The target, a Knr4/Smi1-like domain-containing protein from Bacillales, has the sequence: MNVNWIMSKPLRDEKEVSRFENMLGIVLPEDYKVCVDYNNAGRPRPNVFDTAHRKELVAKALLSFDQSHVENIWTTYENLKNQLPKLIVPFMSDQFGNYICFDYRTSNEITVVLWDHELSHQNITEGIIYIANSFSEFVEGLYELN

The starting antibody Fv, numbered sequentially along each chain, is: VH: QVQLQESGPGLVKPSETLSLTCTVSGFSDDFPLIHWVRQAPGKGLEWLGVILVLRGTKYNTPFTSRLTISVDTSKNQFSLKLSSVTAADTAVYYCARQNLGALDHWGQGTLVTVSS VL: EIVLTQSPDFQSVTPKEKVTITCRASQSVSNYLHWYQQKPDQSPKLLIKHATTLASGIPSRFSGSGSGTDFTLTINSLEAEDAATYYCQQSSELPVTFGQGTKLEIK

Structure prediction before any mutation:
């Protein structure tokens, strides 16, 4: 299913994505970077996703690579880095105050997970819930209620 | 309390390979961001390269044919090899840890002299 | 490659005075510019990160300002121990580059 990205805010400086990669020493998924090139800060439609044990969760917005935007990846990472497990990088907010993240902990695969703020408070290594094997798989799995 | 320490021979003959090791302790990240920087006597800082485990090694352009940077993650040891050295490669060699783009911890440096 | 040009190359300064060192980038580095102090026979030490943020343990007499291409390191009320060489460094893109350095000497 094709996802329509609404309310996107174009990047004024396309180098911000590579700067973020350099700052963390990571490689972001190419399919995600292509999406950001056209849909920075975009909100997906449809926007509903499931995990194995939780249904009808709602994706909100891609975190912007522009530091001047309210929901930006720079400020979000800085604010969360001491709460997130190591090798977990947020890229999208959900509607419940949690974050959809890339999980770098498995070798050679960058999977998509949910970081649940409330579950994380109970154990620094918990709060991680699997969603998809890739950004593209996550996006293709978004659906509408009804 | 991240600590870095460079080690290796202080004297290397021309045309041979300079080989250095950086040992890192107190480092808890699974993706260490270690840079190599050198400083010739009386000169400024010259960036050599960085190893990014997921992105591969990045070298400064003049060194791409002579420089190899590698890591042994089981020993937390980062290695630098510079082949075909000349007197121009005489310098203090540093390893430094990156945190969010800044080099916030540096080793003490090791002087390598290239001389017959 | 981004060239960083510092000014001045050398300055002889009196204690308790204000000292200003500039760094200009050949193209925008946003706020991805850092400042280091290096005393004789010592390793560089991080002073300022991301243009304006004081590194841990650095005295408040040091400050940084600027963004884009023009950056300033300021030492308010210089102390004798501040005699050193100062470098700017950009992390906006690879290769990482340093300015040529500014040497401060105490009179």
């Amino acid at each position: 299913m094709n996802v329509n990205w609404i309310m996107s805010k174009p990047l004024r400086d396309e180098k911000e994505v590579s700067r973020f990669e350099n700052m963390l020493g990571i490689v972001l998924p190419e399919d995600y970077k292509v999406c950001v090139d056209y849909n920075n800060a975009g909100r997906p439609r449809p926007n509903v996703f499931d995990t194995a044990h939780r249904k009808e969760l709602v994706a909100k917005a891609l975190l912007s690579f522009d530091q001047s935007h309210v929901e930006n990846i720079w400020t979000t990472y800085e604010n969360l880095k001491n709460q997130l497990p190591k090798l977990i990088v947020p890229f999208m907010s959900d509607q419940f105050g949690n974050y959809i993240c890339f999980d770098y902990r498995t070798s050679n695969e960058i999977t998509v997970v949910l970081w649940d703020h409330e579950l994380s408070h109970q154990n620094i290594t918990e709060g991680i819930i699997y969603i998809a094997n890739s950004f593209s798989e996550f996006v293709e799995g978004l659906y509408e209620l009804n | 309390q991240v600590q870095l320490q460079e080690s290796g021979p202080g004297l290397v003959k021309p045309s041979e390979t300079l080989s250095l090791t950086c040992t890192v302790s107190g480092f808890s990240d699974d993706f260490p961001l270690i840079h190599w920087v050198r400083q010739a006597p009386g000169k400024g800082l010259e960036w050599l390269g960085v190893i990014l485990v997921l992105r591969g090694t990045k070298y400064n352009t003049p060194f791409t044919s002579r420089l190899t940077i590698s890591v042994d993650t089981s020993k937390n040891q980062f290695s630098l090899k510079l082949s075909s050295v000349t007197a121009a490669d005489t310098a203090v060699y540093y390893c430094a840890r990156q945190n969010l783009g800044a080099l916030d911890h540096w080793g003490q440096g090791t002087l390598v002299t290239v001389s017959s | 490659e981004i060239v960083l040009t510092q000014s001045p190359d050398f300055q002889s300064v009196t204690p308790k005075e204000k000292v200003t060192i500039t760094c200009r980038a050949s193209q925008s580095v946003s706020n991805y510019l850092h400042w280091y102090q290096q005393k004789p026979d010592q390793s560089p030490k991080l002073l300022i990160k991301h243009a304006t943020t004081l590194a841990s343990g650095i005295p408040s007499r040091f400050s940084g300002s600027g963004s884009g291409t023009d950056f300033t390191l300021t030492i308010n009320s210089l102390e004798a121990e501040d005699a050193a060489t100062y470098y700017c460094q950009q992390s906006s893109e690879l290769p990482v580059t340093f300015g040529q350095g500014t040497k401060l000497e105490i009179k």

The site centres on target residues Lys15 to Leu24, largely helical, and the following Gly25–Val27 loop, with Trp74, Leu87 and Tyr104 nearby. Below, antibody residues are labelled heavy-chain or light-chain, and unlabelled numbered residues belong to the target. All structures and outcomes are computed predictions, untested by experiment.

The first step combines heavy-chain p.Leu54Asn/p.Leu100Tyr. The former leucine rests against Tyr104, the latter against Met23 and Glu78. The model predicts a much stronger interface, and this variant becomes the parent, the design on which further edits are made. The asparagine only grazes Val27, the tyrosine keeps Met23 and hydrogen-bonds to Lys81, and heavy-chain Val53 gains Gly25, Ile26 and Leu87. Better seating of CDR-H2 may contribute, but this step cannot separate the edits.

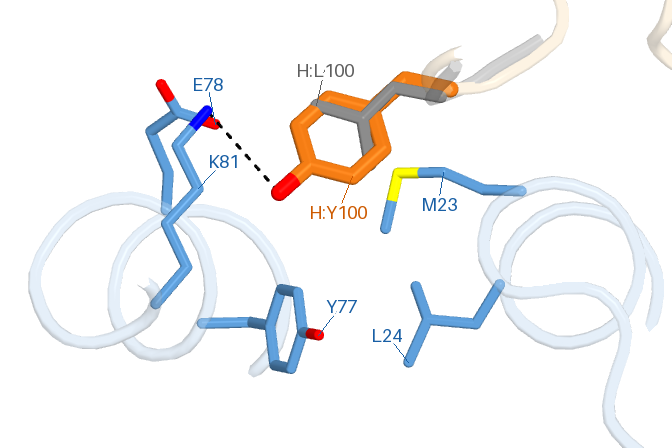
Heavy-chain p.Leu100Tyr near Met23, Glu78 and Lys81, with the old side chain gray, the new one orange and target residues blue. The close-ups each come from a single predicted structure, whose polar contacts are dashed; some don't hold up in repeat predictions, and the text doesn't count them.

Heavy-chain p.Leu33Val shortens a CDR-H1 residue touching Leu24 and Gly25. Predicted binding moves upward, and the edit is kept. Valine retains only Gly25, suggesting that a compact group fits better against this stretch of backbone.

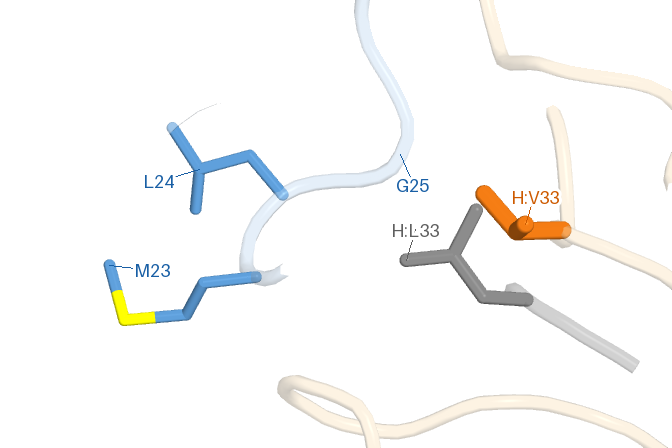
Heavy-chain p.Leu33Val beside Leu24 and Gly25.

Light-chain p.Ser28Gln alters a CDR-L1 residue whose backbone hydrogen-bonds to Arg19. The mutant is expected to bind much as the parent does and is not retained. The bond persists, presumably because it does not depend on the side chain.

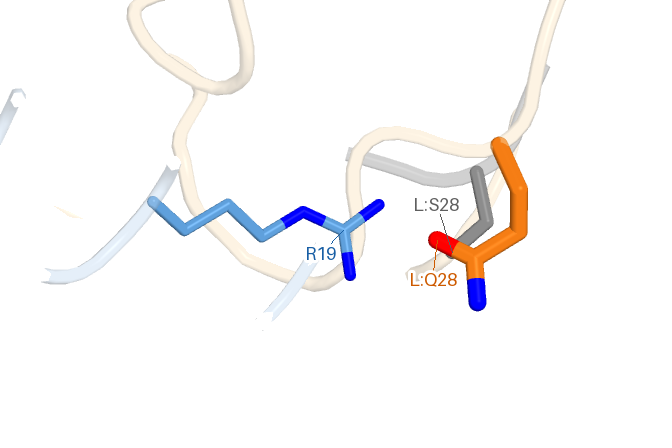
Light-chain p.Ser28Gln beside Arg19.

Heavy-chain p.Gln98Tyr replaces a CDR-H3 glutamine that hydrogen-bonds to the backbone of Asn22 and Met23. The modelled interface weakens greatly, so the parent stands. No reliable arrangement of the complex emerges; a bulky ring probably cannot reproduce the amide's bonds at the helix end.

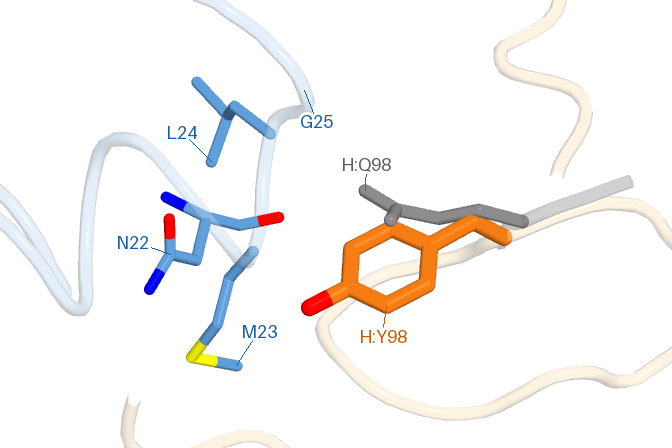
Heavy-chain p.Gln98Tyr with Asn22 through Gly25.

The next step pairs heavy-chain p.Gly101Lys with light-chain p.Tyr32Asp. The glycine, in CDR-H3, brushes Asn22 and Met23, while the tyrosine, in CDR-L1, lies against Arg19 and Trp74. Computed binding falls steeply, and both edits are dropped. The antibody cannot be placed with confidence, which could reflect added bulk, new charges or the lost ring.

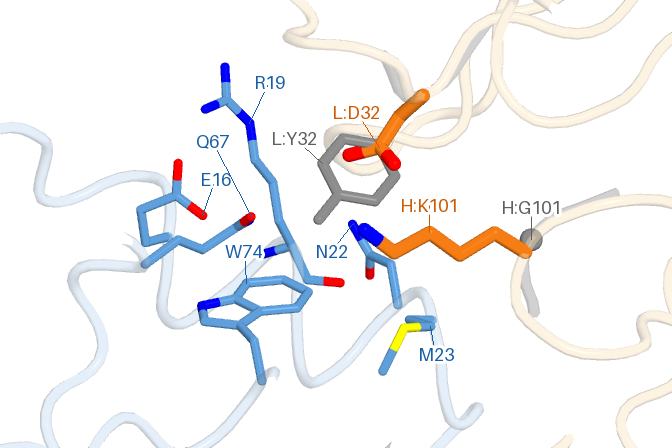
Heavy-chain p.Gly101Lys and light-chain p.Tyr32Asp, laid onto the parent's pose near Arg19, Asn22, Met23 and Trp74.

Heavy-chain p.Tyr100Ala removes a CDR-H3 ring that contacts Met23, Leu24 and Tyr77 in the parent. The mutant is predicted to bind about equally well, and the parent is unchanged. Alanine scarcely reaches Met23, so the ring's contacts apparently bring little net benefit.

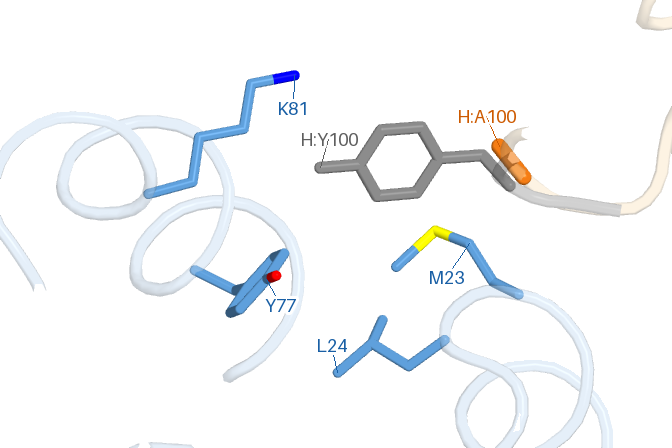
Heavy-chain p.Tyr100Ala facing Met23, Leu24 and Tyr77.

Heavy-chain p.Gly101Lys is then made alone, at the glycine skirting Asn22 and Met23. The model predicts a far weaker interface, and glycine stays. Again no dependable pose results. Lysine thus suffices for a large loss, perhaps by crowding the helix, while the effect of light-chain p.Tyr32Asp remains unknown.

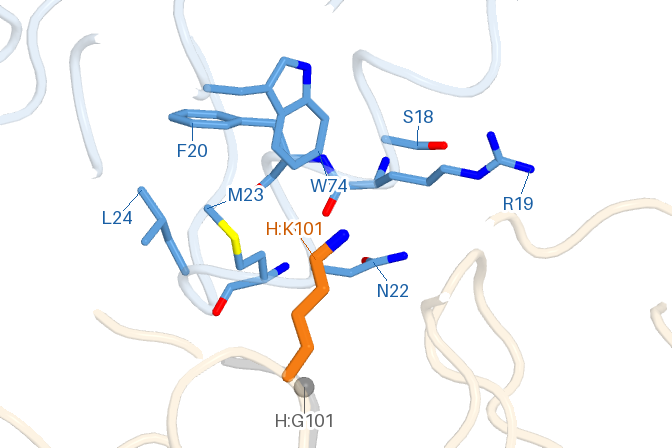
Heavy-chain p.Gly101Lys laid onto the parent's pose near Arg19, Asn22 and Met23.

Heavy-chain p.Tyr100Leu restores the starting residue in place of the ring against Met23, Leu24 and Tyr77. Predicted binding shows no clear shift, and tyrosine remains. Leucine touches only Met23. This tolerance suggests that the first step's gain came mainly from heavy-chain position 54.

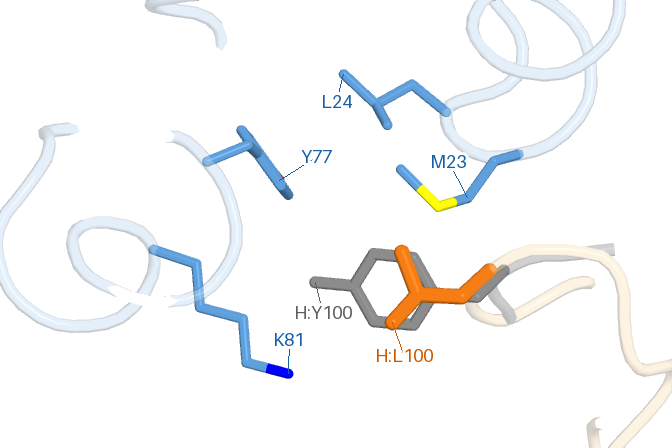
Heavy-chain p.Tyr100Leu with Met23, Leu24 and Tyr77.

Heavy-chain p.Asn54Leu is combined with light-chain p.Leu94Tyr. The asparagine lightly contacts Val27, Tyr104 and Asn108, and the CDR-L3 leucine rests on Asn22. The mutant is expected to bind far less avidly than the parent and is set aside. The new leucine meets Tyr104 and the tyrosine keeps Asn22, but heavy-chain Val53 loses Leu87. Hydrogen bonds gained elsewhere, to Glu78 and Glu16, apparently do not compensate, and either edit could be responsible.

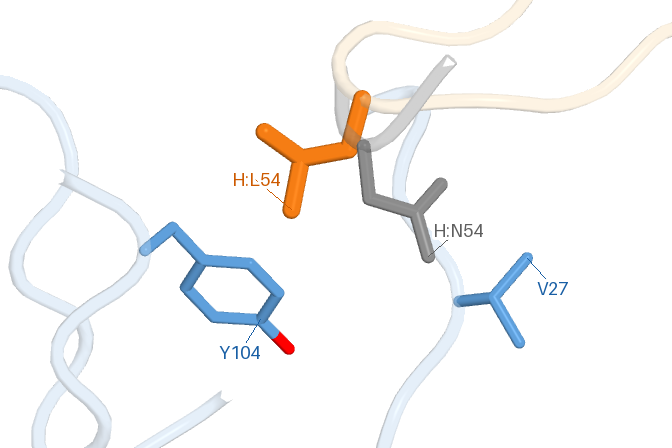
Heavy-chain p.Asn54Leu beside Val27 and Tyr104.

Light-chain p.Leu94Thr puts a smaller, polar residue at that Asn22 contact. The modelled interface is about as strong as before, and the parent is kept. Threonine hardly touches Asn22, implying that close packing here matters little.

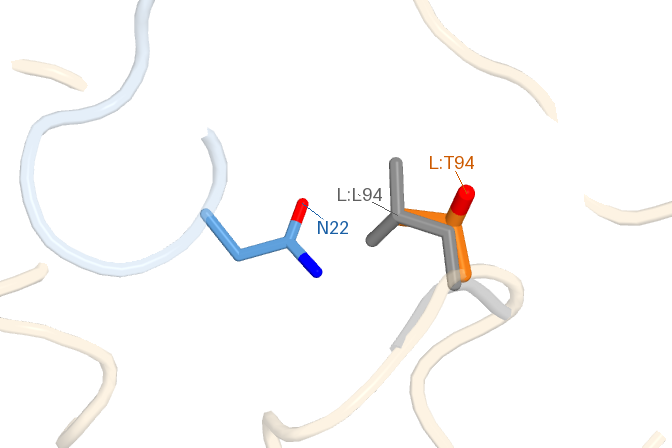
Light-chain p.Leu94Thr beside Asn22.

Heavy-chain p.Asn54Leu by itself replaces the asparagine bordering Val27, Tyr104 and Asn108. Computed binding drops sharply, and asparagine stays. Leucine contacts Tyr104 and Ile110, while heavy-chain Tyr100 trades Tyr77 for a bond to Lys81. These contacts do not explain the loss; asparagine may favor a loop shape that suits the target.

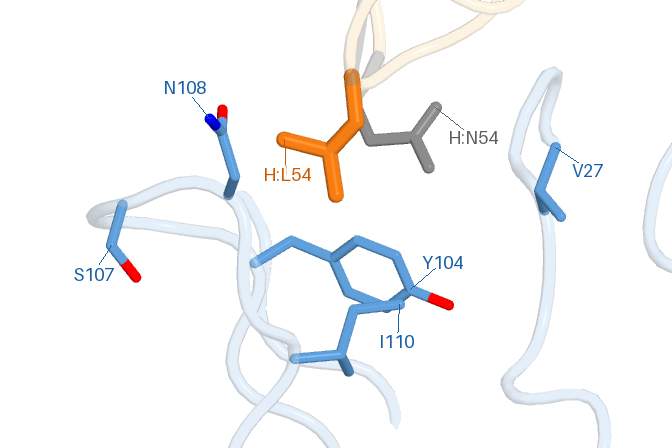
Heavy-chain p.Asn54Leu among Val27, Tyr104, Asn108 and Ile110.

Light-chain p.Tyr32Phe removes the hydroxyl from the ring against Arg19 and Trp74. The mutant is predicted to bind more avidly and becomes the parent. Phenylalanine keeps both contacts and adds Met23, plausibly because a nonpolar ring settles more readily beside methionine and tryptophan.

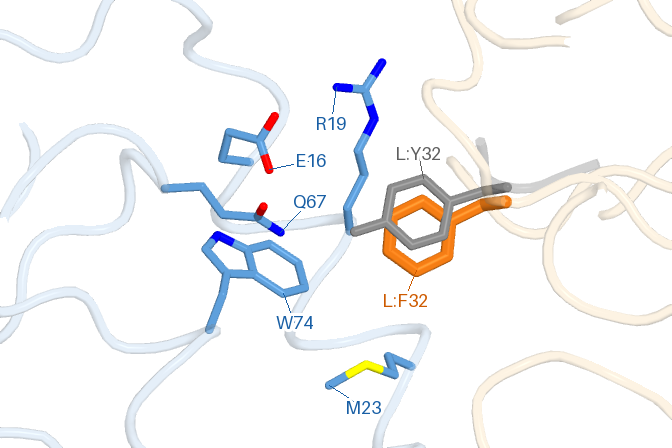
Light-chain p.Tyr32Phe among Arg19, Met23 and Trp74.

Heavy-chain p.Phe31Asn/p.Tyr100Trp changes a CDR-H1 ring on Leu87 and the ring on Met23, Leu24 and Tyr77. The model predicts a weaker interface, and the pair is discarded. Asparagine still meets Leu87, tryptophan keeps Met23 and Tyr77, and heavy-chain Ser28 gains a bond to Lys86, but heavy-chain Val53 loses Leu87. Poorer hydrophobic cover of Leu87 is one possible cause, though neither edit is isolated.

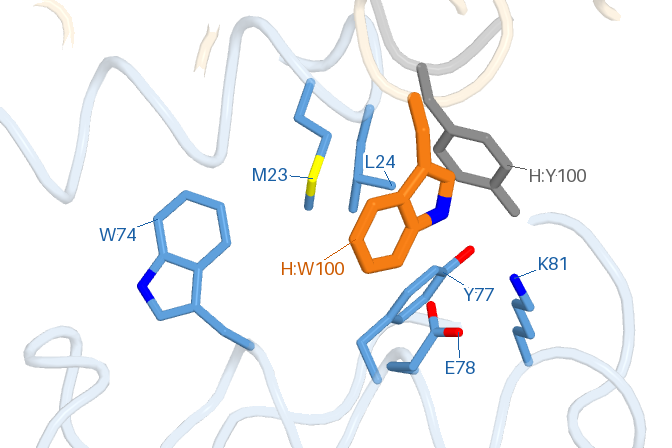
Heavy-chain p.Tyr100Trp near Met23, Leu24 and Tyr77.

Heavy-chain p.Asn54Leu is applied to the present parent, where the asparagine only skims Val27. Predicted binding moves downward, and the edit is rejected. Leucine reaches Tyr104, Ser107 and Ile110, so additional contact again fails to help, consistent with a preference set by loop shape.

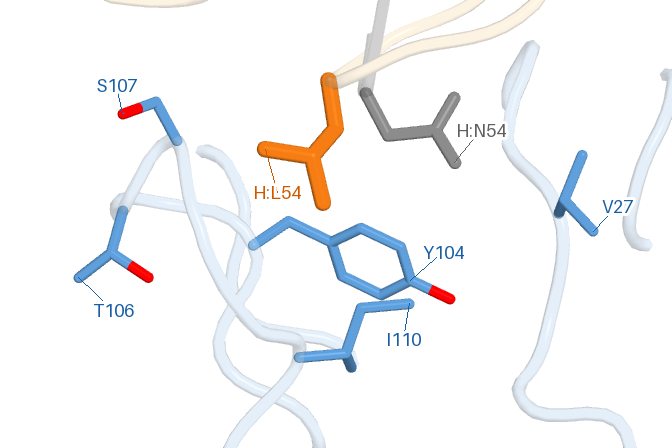
Heavy-chain p.Asn54Leu near Val27, Tyr104, Ser107 and Ile110.

Heavy-chain p.Asn54Asp/p.Lys58Ile alters that same asparagine by Val27 and a CDR-H2 lysine lacking any persistent target contact. The mutant is expected to bind less avidly than the parent, which stands. Contacts at both positions are unchanged and offer no explanation, although both edits make the loop more negative, which might matter.

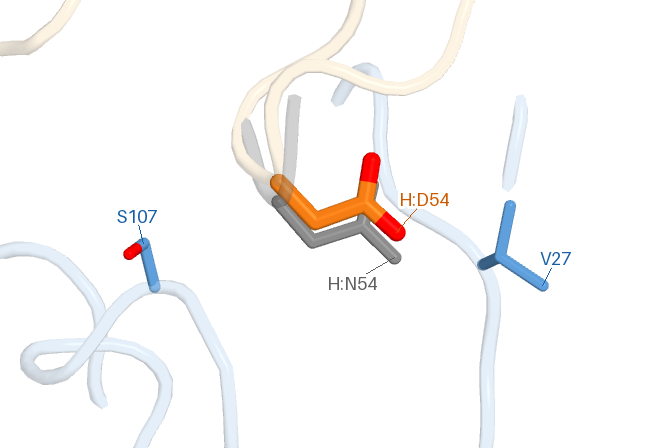
Heavy-chain p.Asn54Asp with Val27 and Ser107.

Heavy-chain p.Gly101Glu introduces an acid where glycine lightly meets Asn22 and Met23. The modelled interface weakens, and glycine is retained. Glutamate lies against Met23 and forms a backbone-to-backbone hydrogen bond with it, but light-chain Phe32 loses that methionine. Since both charges fare poorly here, limited space or the cost of burying a charge is the likely reason.

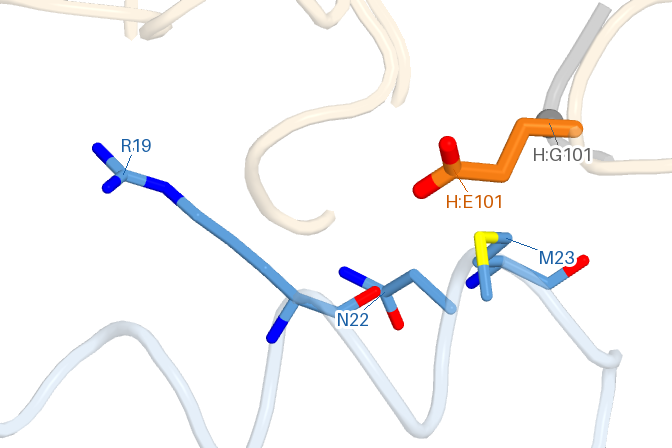
Heavy-chain p.Gly101Glu beside Arg19, Asn22 and Met23.

Heavy-chain p.Val33Asn/p.Asn54Asp replaces the valine on Gly25 and the asparagine grazing Val27. Computed binding declines, and the parent stands. The new asparagine keeps Gly25 and hydrogen-bonds to its backbone, while aspartate still just reaches Val27. The bond may not repay the cost of burying an amide, or the aspartate, common to two unfavorable pairs, may be responsible.

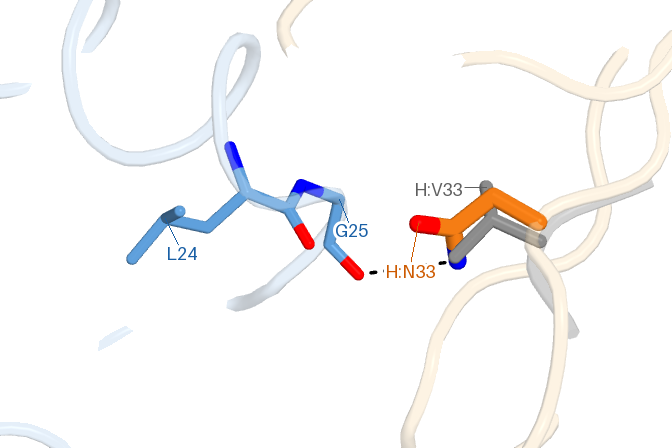
Heavy-chain p.Val33Asn beside Leu24 and Gly25.

The best design overall carries heavy-chain p.Leu33Val/p.Leu54Asn/p.Leu100Tyr and light-chain p.Tyr32Phe. Its interface is modelled confidently, and it is predicted to bind far better than the start.

Its sequence is: VH: QVQLQESGPGLVKPSETLSLTCTVSGFSDDFPVIHWVRQAPGKGLEWLGVILVNRGTKYNTPFTSRLTISVDTSKNQFSLKLSSVTAADTAVYYCARQNYGALDHWGQGTLVTVSS VL: EIVLTQSPDFQSVTPKEKVTITCRASQSVSNFLHWYQQKPDQSPKLLIKHATTLASGIPSRFSGSGSGTDFTLTINSLEAEDAATYYCQQSSELPVTFGQGTKLEIK

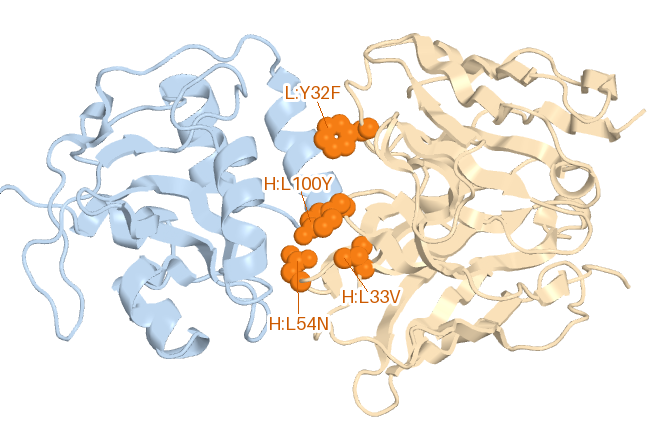
The final complex, with the target pale blue, the antibody pale orange and side chains differing from the start as orange spheres.

The predictions favor a binder that fits closely around Asn22, Met23 and Gly25: heavy-chain Gln98 bonding to the target backbone, glycine at heavy-chain 101 and a compact valine at heavy-chain 33. They prefer asparagine at heavy-chain 54 despite its sparse contacts, and a nonpolar ring at light-chain 32 against Arg19, Met23 and Trp74. In the final model, heavy-chain Phe31 and Val53 cover Leu87, while heavy-chain Asp29 and light-chain Glu93 form salt bridges with Lys86 and Lys15, although none of these is varied alone. Heavy-chain 100 tolerates alanine or leucine, light-chain 28 glutamine, and light-chain 94 threonine. On the heavy chain, the predictions argue against leucine at 54, tyrosine at 98 and either charge at 101, and less certainly against aspartate at 54 or asparagine at 31 and 33.